Mutations in a helical minibinder against a Vulcanisaeta PadR family regulator

A largely helical protein surface poses a problem of shape and chemistry together: a binder must cover nonpolar side chains that project at fixed intervals, while leaving the polar groups among them either paired or exposed to water. The target here is a PadR family transcriptional regulator from an unclassified Vulcanisaeta, possibly a single domain of it, and the binder has 65 residues. All structures and outcomes come from computation, with no experimental measurement.

Target sequence: MSQKALNRLMAKLTKENLWIYVVKLLMERPMYGYEIAREVRERFNINITNVGVYVVLYKMERDGLVETFMSDGSKMYRLSRKPWSFG

Starting binder sequence: MKLSKEEIKKLATEYVKKSKAKLDDLLDTALKSPENPDSAFDEIIDFLNQRKKKLKELAKKIQSQ

Folding the sequences together gives this model.
Amino acid sequence: MSQKALNRLMAKLTKENLWIYVVKLLMERPMYGYEIAREVRERFNINITNVGVYVVLYKMERDGLVETFMSDGSKMYRLSRKPWSFG
Amino acid sequence: MKLSKEEIKKLATEYVKKSKAKLDDLLDTALKSPENPDSAFDEIIDFLNQRKKKLKELAKKIQSQ
């Protein structure tokens, strides 16, 4: 198995599931995007760029998992109330 | 154990596919259980960590051949 093939398999268990780690972080408190990127790397040992984290956050907002609001002139993220009101 | 590189690749690929299927099941349960979402996500994160560890072990077997 080449190193590229191994990296793709590892990505399927890490980067492709980044949204799960983001949900766990936001269960604790709202965060700025840079805080989420920092926590994902330091707390969960996920090797991802800041751009990669913001792409995931964009998709999570598009899909209704997170909401944004302005705090101190910067965008903060929190869990959406709608997806978590399970019947 | 004398698994070829090709057999180890196949096992790793199947392991990831099975792990993603189990993840979908755990997520479905977690999203339908509003009483304990925090502990459900802890379980999911522990599952993902265990699966990453196993995949690294498979990768080491390939490199040690």

Mutations always refer to the binder. Each design is made from the best design so far and compared with it, beginning with the starting binder, which cannot be placed on the target with confidence.

Design 1 introduces Leu48Phe in the binder's second helix, where no contacts can yet be assigned. It ranks worse. Its placement is also uncertain, so the cost of the larger, aromatic side chain has no structural explanation.

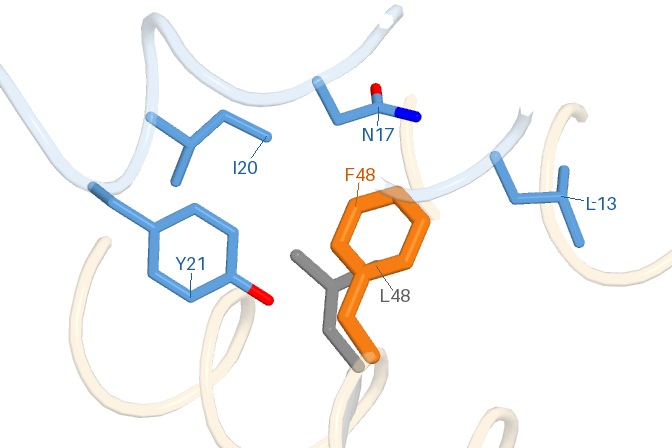
Leu48Phe with target Leu13, Asn17, Ile20 and Tyr21; in the close-ups the old side chain is gray, the new one orange and target residues blue. Dashes in these pictures mark polar contacts in a single prediction; a bond that most other predictions lack is treated as absent in the text.

Design 2 carries Ile62Leu near the end of the same helix, again at a residue with no established partners. Computed binding is essentially unchanged. Shifting the side chain's branch point leaves the complex unresolved, and the mutation is not kept.

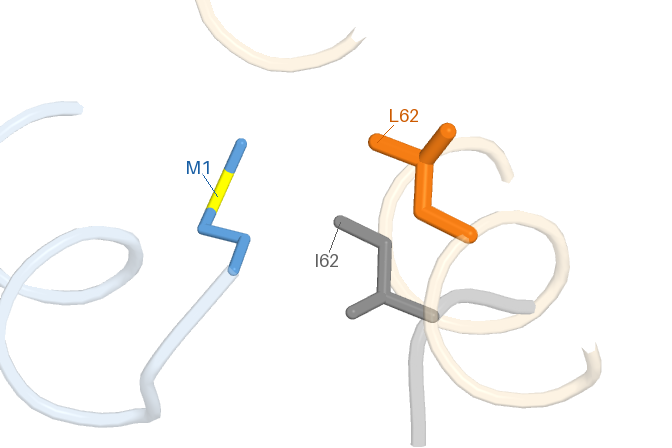
Ile62Leu beside target Met1.

Design 3 makes the same exchange earlier in that helix, Ile45Leu, where contacts are likewise unknown. It underperforms in silico. The two residues are isomers, so shape may matter here, but there is no reliable model in which to check.

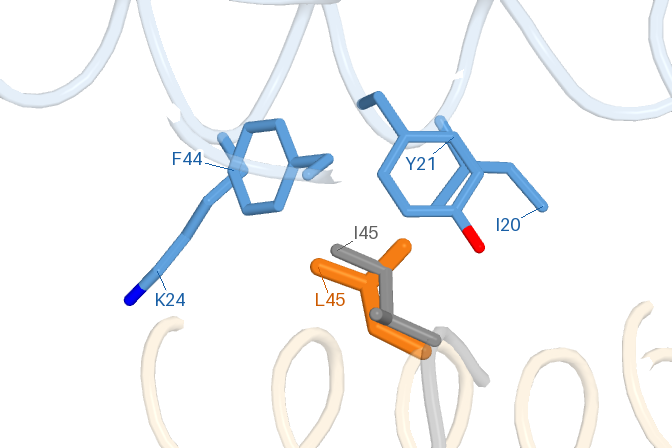
Ile45Leu with target Ile20, Tyr21, Lys24 and Phe44.

Design 4 applies Thr13Ile to the first helix, replacing a small polar residue with no assignable contacts. The mutation is expected to help and is carried forward. The binder now settles into a defined position, although Ile13 makes no consistent contact with the target. The benefit may be indirect, since isoleucine is more hydrophobic than threonine and better suited to a helix.

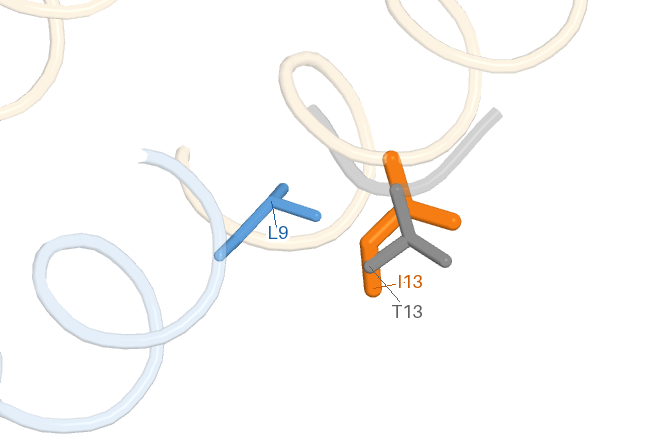
Thr13Ile near target Leu9.

Design 5 introduces Leu27Phe at a first-helix residue that rests against target Trp19. Computed binding goes down, and the binder's position becomes uncertain again. Two aromatic rings can pair well, but this space may suit the smaller, more flexible leucine.

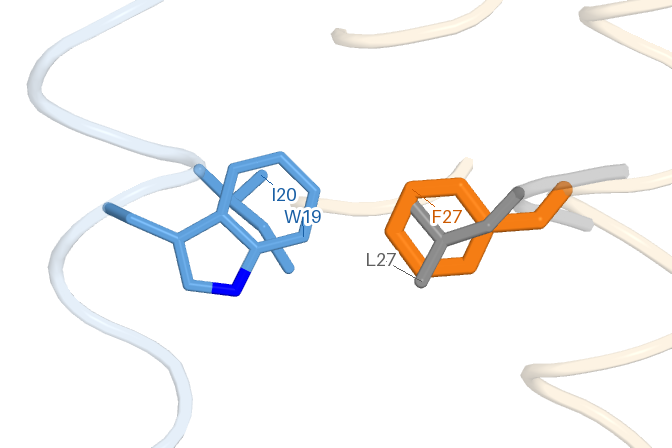
Leu27Phe with target Trp19 and Ile20.

Design 6 returns to Ile62Leu, now with Ile13 present and with Ile62 lying against target Gln3 and Leu6. This time it ranks worse and cannot be placed reliably. Leucine may fit this spot less well, a difference that could have been hidden in design 2, whose parent had no defined interface to lose.

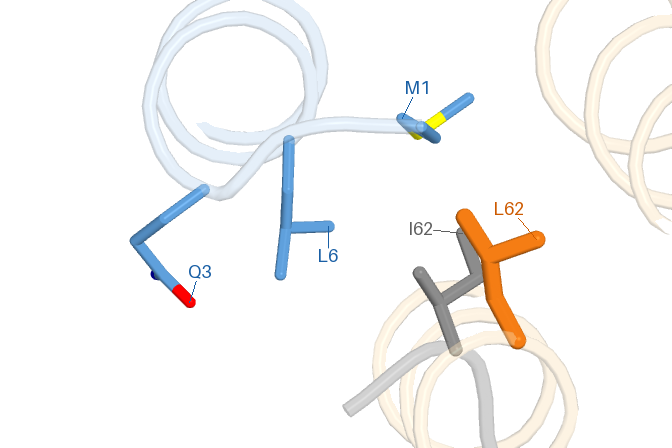
Ile62Leu with target Met1, Gln3 and Leu6.

Design 7 combines Phe41Lys and Asp42Trp. Phe41 covers target Ile20, Val23 and Met27, while Asp42 forms a salt bridge with target Lys24. The pair is predicted to weaken binding greatly, and no dependable arrangement remains. A charge now replaces the cover of a hydrophobic patch, and a bulky ring replaces the partner of a lysine; either could be responsible.

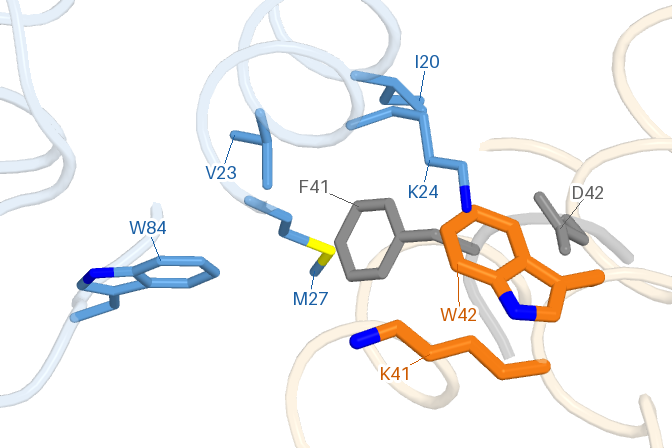
Phe41Lys and Asp42Trp laid onto the earlier design's pose, with target Ile20, Val23, Lys24, Met27 and Trp84.

Design 8 contains Ile45Trp, Asn49Val and Leu55Met. Ile45 sits against target Tyr21, Lys24 and Phe44, Asn49 grazes target Tyr21, and Leu55 meets target Met10. It ranks far worse, with no trustworthy placement. Tryptophan could be too large for the space that isoleucine fills, though the other two mutations may contribute.

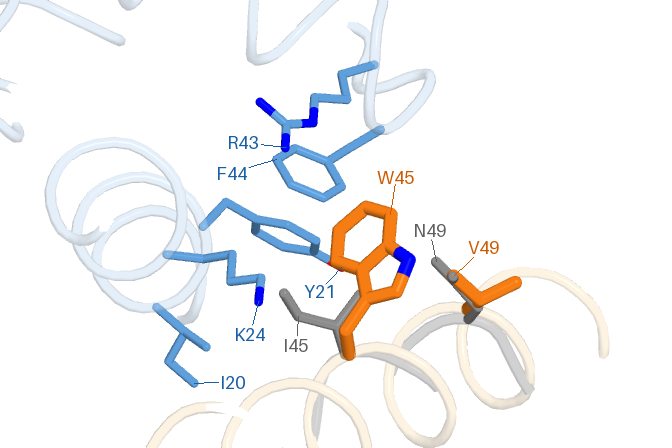
Ile45Trp and Asn49Val superimposed on the earlier design's pose, with target Ile20, Tyr21, Lys24, Arg43 and Phe44.

Design 9 makes the small change Ala12Ser, at a first-helix residue in marginal contact with target Leu6. It is expected to hurt, and the complex is no longer well defined. So faint a contact explains little; serine's polarity and lower helix propensity may instead unsettle the binder itself.

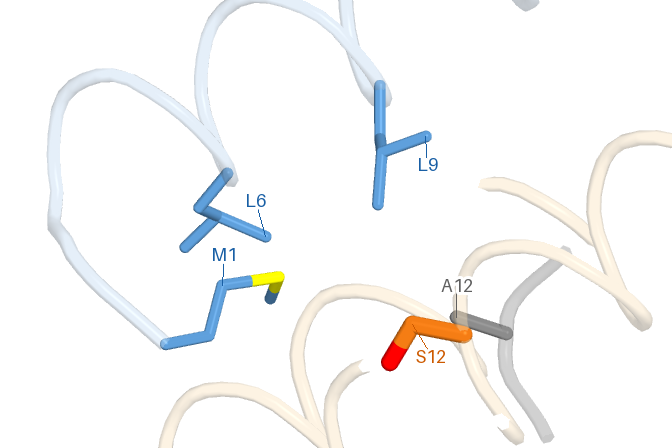
Ala12Ser with target Met1, Leu6 and Leu9.

Design 10 brings together Asp38Gln, Ile45Trp and Leu55Val. Asp38 holds target Lys24 through a salt bridge and a backbone hydrogen bond, while Ile45 and Leu55 make the contacts described for design 8. Computed binding falls sharply, and the binder's location is unresolved. Ile45Trp is common to both designs, which is consistent with crowding, but the lost charge and the shorter side chain facing target Met10 are also candidates.

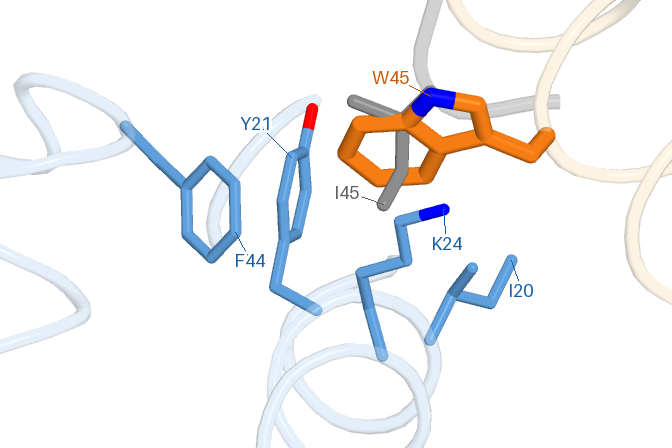
Ile45Trp with target Ile20, Tyr21, Lys24 and Phe44.

Design 11 carries Lys20Thr, Leu48Ile and Lys52Leu. Lys20 has no regular target partner, Leu48 nestles against target Asn17, Ile20 and Tyr21, and Lys52 hydrogen-bonds to the backbone of target Asn45. The design underperforms by a wide margin in silico and yields no firm model of the complex. Leucine cannot donate the lysine's hydrogen bond, and isoleucine reshapes a closely packed position, so several losses may add up.

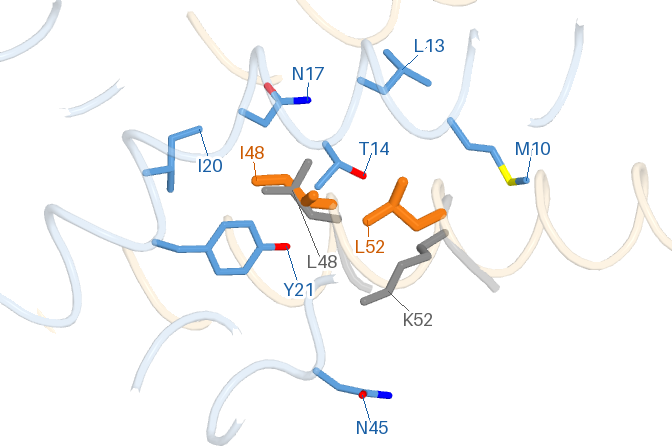
Leu48Ile and Lys52Leu with target Leu13, Asn17, Ile20, Tyr21 and Asn45.

Design 12 pairs Lys9Glu, at a residue without lasting target contacts, with Ile45Ala, at the residue lodged against target Tyr21, Lys24 and Phe44. It ranks far worse and has no reliable placement. Alanine would probably leave a gap, although the charge reversal cannot be excluded as a cause. Together with the leucine and tryptophan variants, this suggests that position 45 needs both the size and the shape of isoleucine.

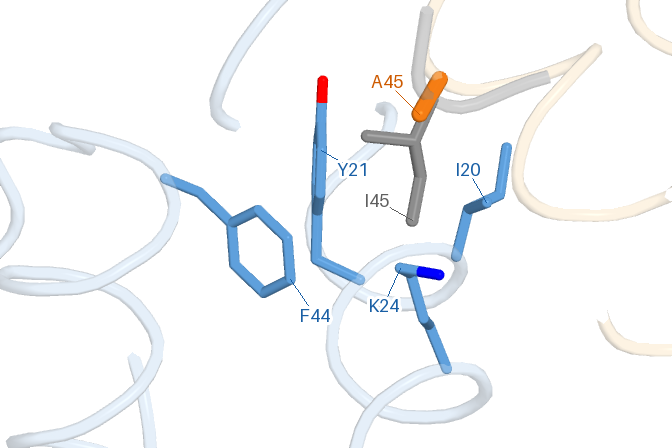
Ile45Ala with target Ile20, Tyr21, Lys24 and Phe44.

Design 13 combines Leu48Ile with Ala59Asp. Leu48 contacts target Asn17, Ile20 and Tyr21, and Ala59 faces target Leu6. These mutations are predicted to weaken binding, and they leave the binder's position in doubt. A carboxylate is a poor neighbor for leucine, and branching close to the backbone may spoil the fit at position 48; the two effects cannot be separated.

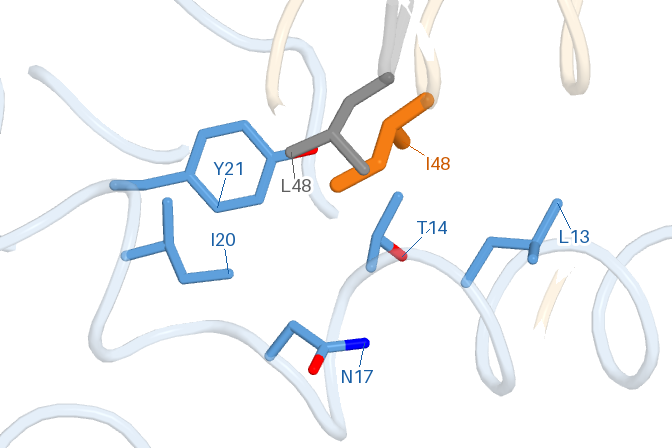
Leu48Ile with target Leu13, Thr14, Asn17, Ile20 and Tyr21.

Design 14 introduces Lys9Ala and Leu31Phe, both in the first helix. Lys9 has no persistent target contact, and Leu31 leans on target Phe86. Computed binding goes up substantially, and this becomes the best design so far. Ala9 now meets target Ser2, while Phe31 reaches target Trp19 and Trp84 as well as Phe86. A broad ring plausibly suits this aromatic cluster, and a small residue may allow a closer approach to the target's N-terminus, but neither mutation is tested alone.

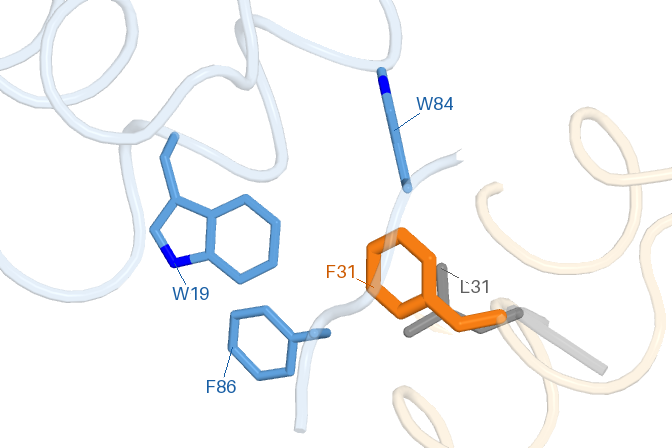
Leu31Phe with target Trp19, Trp84 and Phe86.

Design 15 makes Leu23Thr at a first-helix residue that only brushes target Asn17 and Ile20. It underperforms in silico. Thr23 keeps the same light contacts, and binder Leu27 gains one with target Ile20, so the contacts do not account for the loss. Leucine may be supporting the binder's own helical packing.

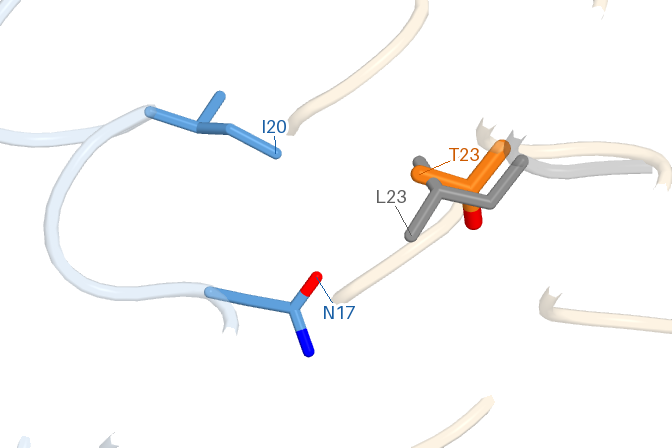
Leu23Thr with target Asn17 and Ile20.

Design 16 contains Asp25Ala, Asp38Arg and Asn49Gln. Asp25 makes no steady contact, Asp38 forms a salt bridge with target Lys24 and touches target Met27, and Asn49 just reaches target Tyr21. The combination is predicted to strengthen binding, and all three mutations are carried forward. Ala25 still has no partner. Arg38 gives up the salt bridge and hydrogen-bonds to the backbone of target Met27. Gln49 lies against target Tyr21 and hydrogen-bonds both to it and to the backbone of target Phe44. The longer polar side chains appear to reach groups that the shorter ones miss, though the credit cannot be divided.

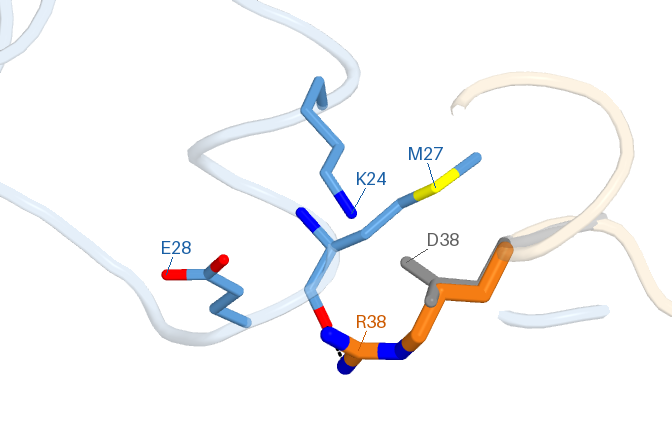
Asp38Arg with target Lys24, Met27 and Glu28.

Design 17 carries Lys20Gln, Lys52Ile and Ile62Tyr. Lys20 has no stable partner, Lys52 hydrogen-bonds to the backbone of target Phe44 and Asn45, and Ile62 rests on target Ser2 and Gln3. It ranks worse. Gln20 remains unengaged, and Ile52 loses the hydrogen bonds, merely skimming target Tyr21. Tyr62 adds contact with target Leu6 and a hydrogen bond to the backbone of target Met1. Binder Ala9 shifts from target Ser2 to Met1, which binder Ile13 also meets. These additions at a probably mobile chain end may not compensate for losing the lysine's bonds.

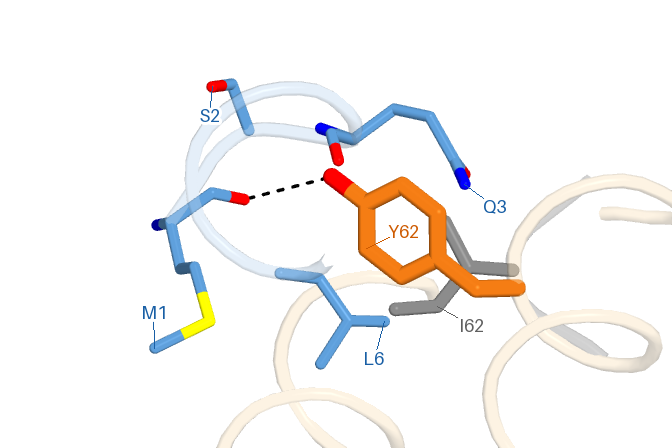
Ile62Tyr with target Met1, Ser2, Gln3 and Leu6.

Design 18 combines Lys20Gln and Leu23Thr, at residues that respectively lack steady contacts and lightly touch target Asn17 and Ile20. The pair is expected to hurt considerably. Neither new residue engages the target consistently, and so little lost contact hardly explains the drop. As in design 15, threonine may weaken the binder's fold, with the loss of Lys20 perhaps adding to the cost.

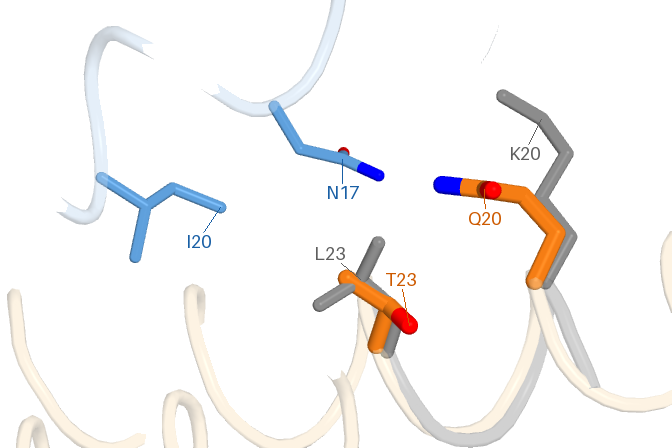
Leu23Thr and Lys20Gln with target Asn17 and Ile20.

Design 19 introduces Ile13Val, Arg51Ser and Leu58Phe. Arg51 lies against target Leu13, while Ile13 and Leu58 make faint contact with target Leu9 and Leu6, respectively. Computed binding goes down steeply. Ser51 no longer holds a contact, Val13 only grazes target Met1, and Phe58 stays marginal at target Leu6. Elsewhere, binder Ile62 loses target Ser2 and Gln3, and binder Ala9 moves from target Ser2 to Met1. Binder Lys20 gains a salt bridge with target Glu16, and binder Leu23 closes on target Ile20. Removing arginine's long aliphatic stem may uncover target Leu13, but the rearrangement could arise from any of the mutations.

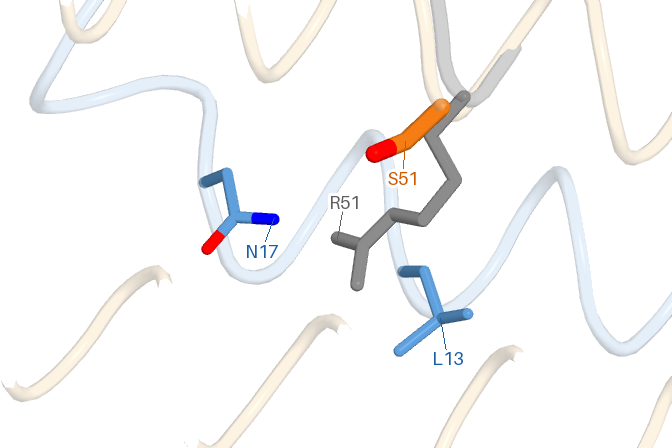
Arg51Ser with target Leu13 and Asn17.

The best design overall is design 16, which carries Lys9Ala, Thr13Ile, Asp25Ala, Leu31Phe, Asp38Arg and Asn49Gln. It ranks far better than the starting binder, and its interface is predicted with confidence.

Final binder sequence: MKLSKEEIAKLAIEYVKKSKAKLDALLDTAFKSPENPRSAFDEIIDFLQQRKKKLKELAKKIQSQ

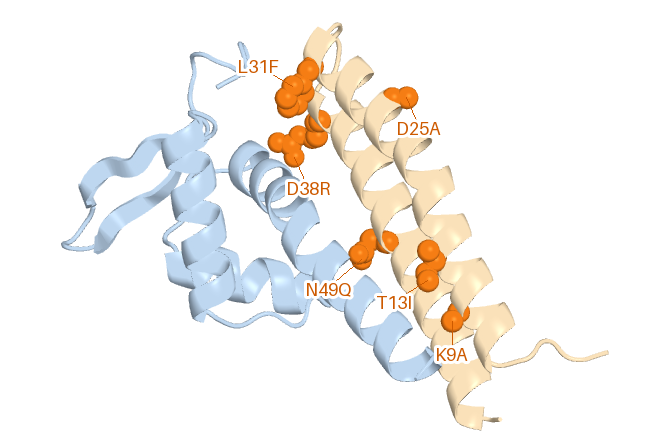
The whole final complex, with the target pale blue, the binder pale orange and side chains that differ from the start as orange spheres.

For this target, the predictions favor a closely fitted hydrophobic stripe along the binder's second helix. Binder Phe41, Ile44, Ile45 and Leu48 surround target Ile20, with Phe41 also covering target Val23 and Met27, and Ile45 and Leu48 meeting target Tyr21. Binder Arg51, Leu55, Ala59 and Ile62 continue the stripe over target Leu13, Met10, Leu6 and the N-terminus. From the first helix, Val16 covers target Leu9 and Leu13, and the small Ala9 meets target Ser2. The target's aromatic cluster is best served by binder Leu27 and Phe31 against Trp19, with Phe31 also reaching Trp84 and binder Pro37 resting on Phe86.

Beside the stripe, the predictions favor an acid at binder position 42 for target Lys24, and long hydrogen-bond donors at 38, 49 and 52 for target Tyr21 and the backbone of target Met27, Phe44 and Asn45. Several of these preferences rest on combined mutations or on modelled contacts alone. Binder Ala12, Ile13 and Leu23 are worth keeping nonpolar despite their slight contact with the target. The changes to avoid are charges on the hydrophobic patches, a different size or branching at binder positions 45 and 48, phenylalanine at 27, leucine at 62, and the loss of the long basic side chains at 51 and 52.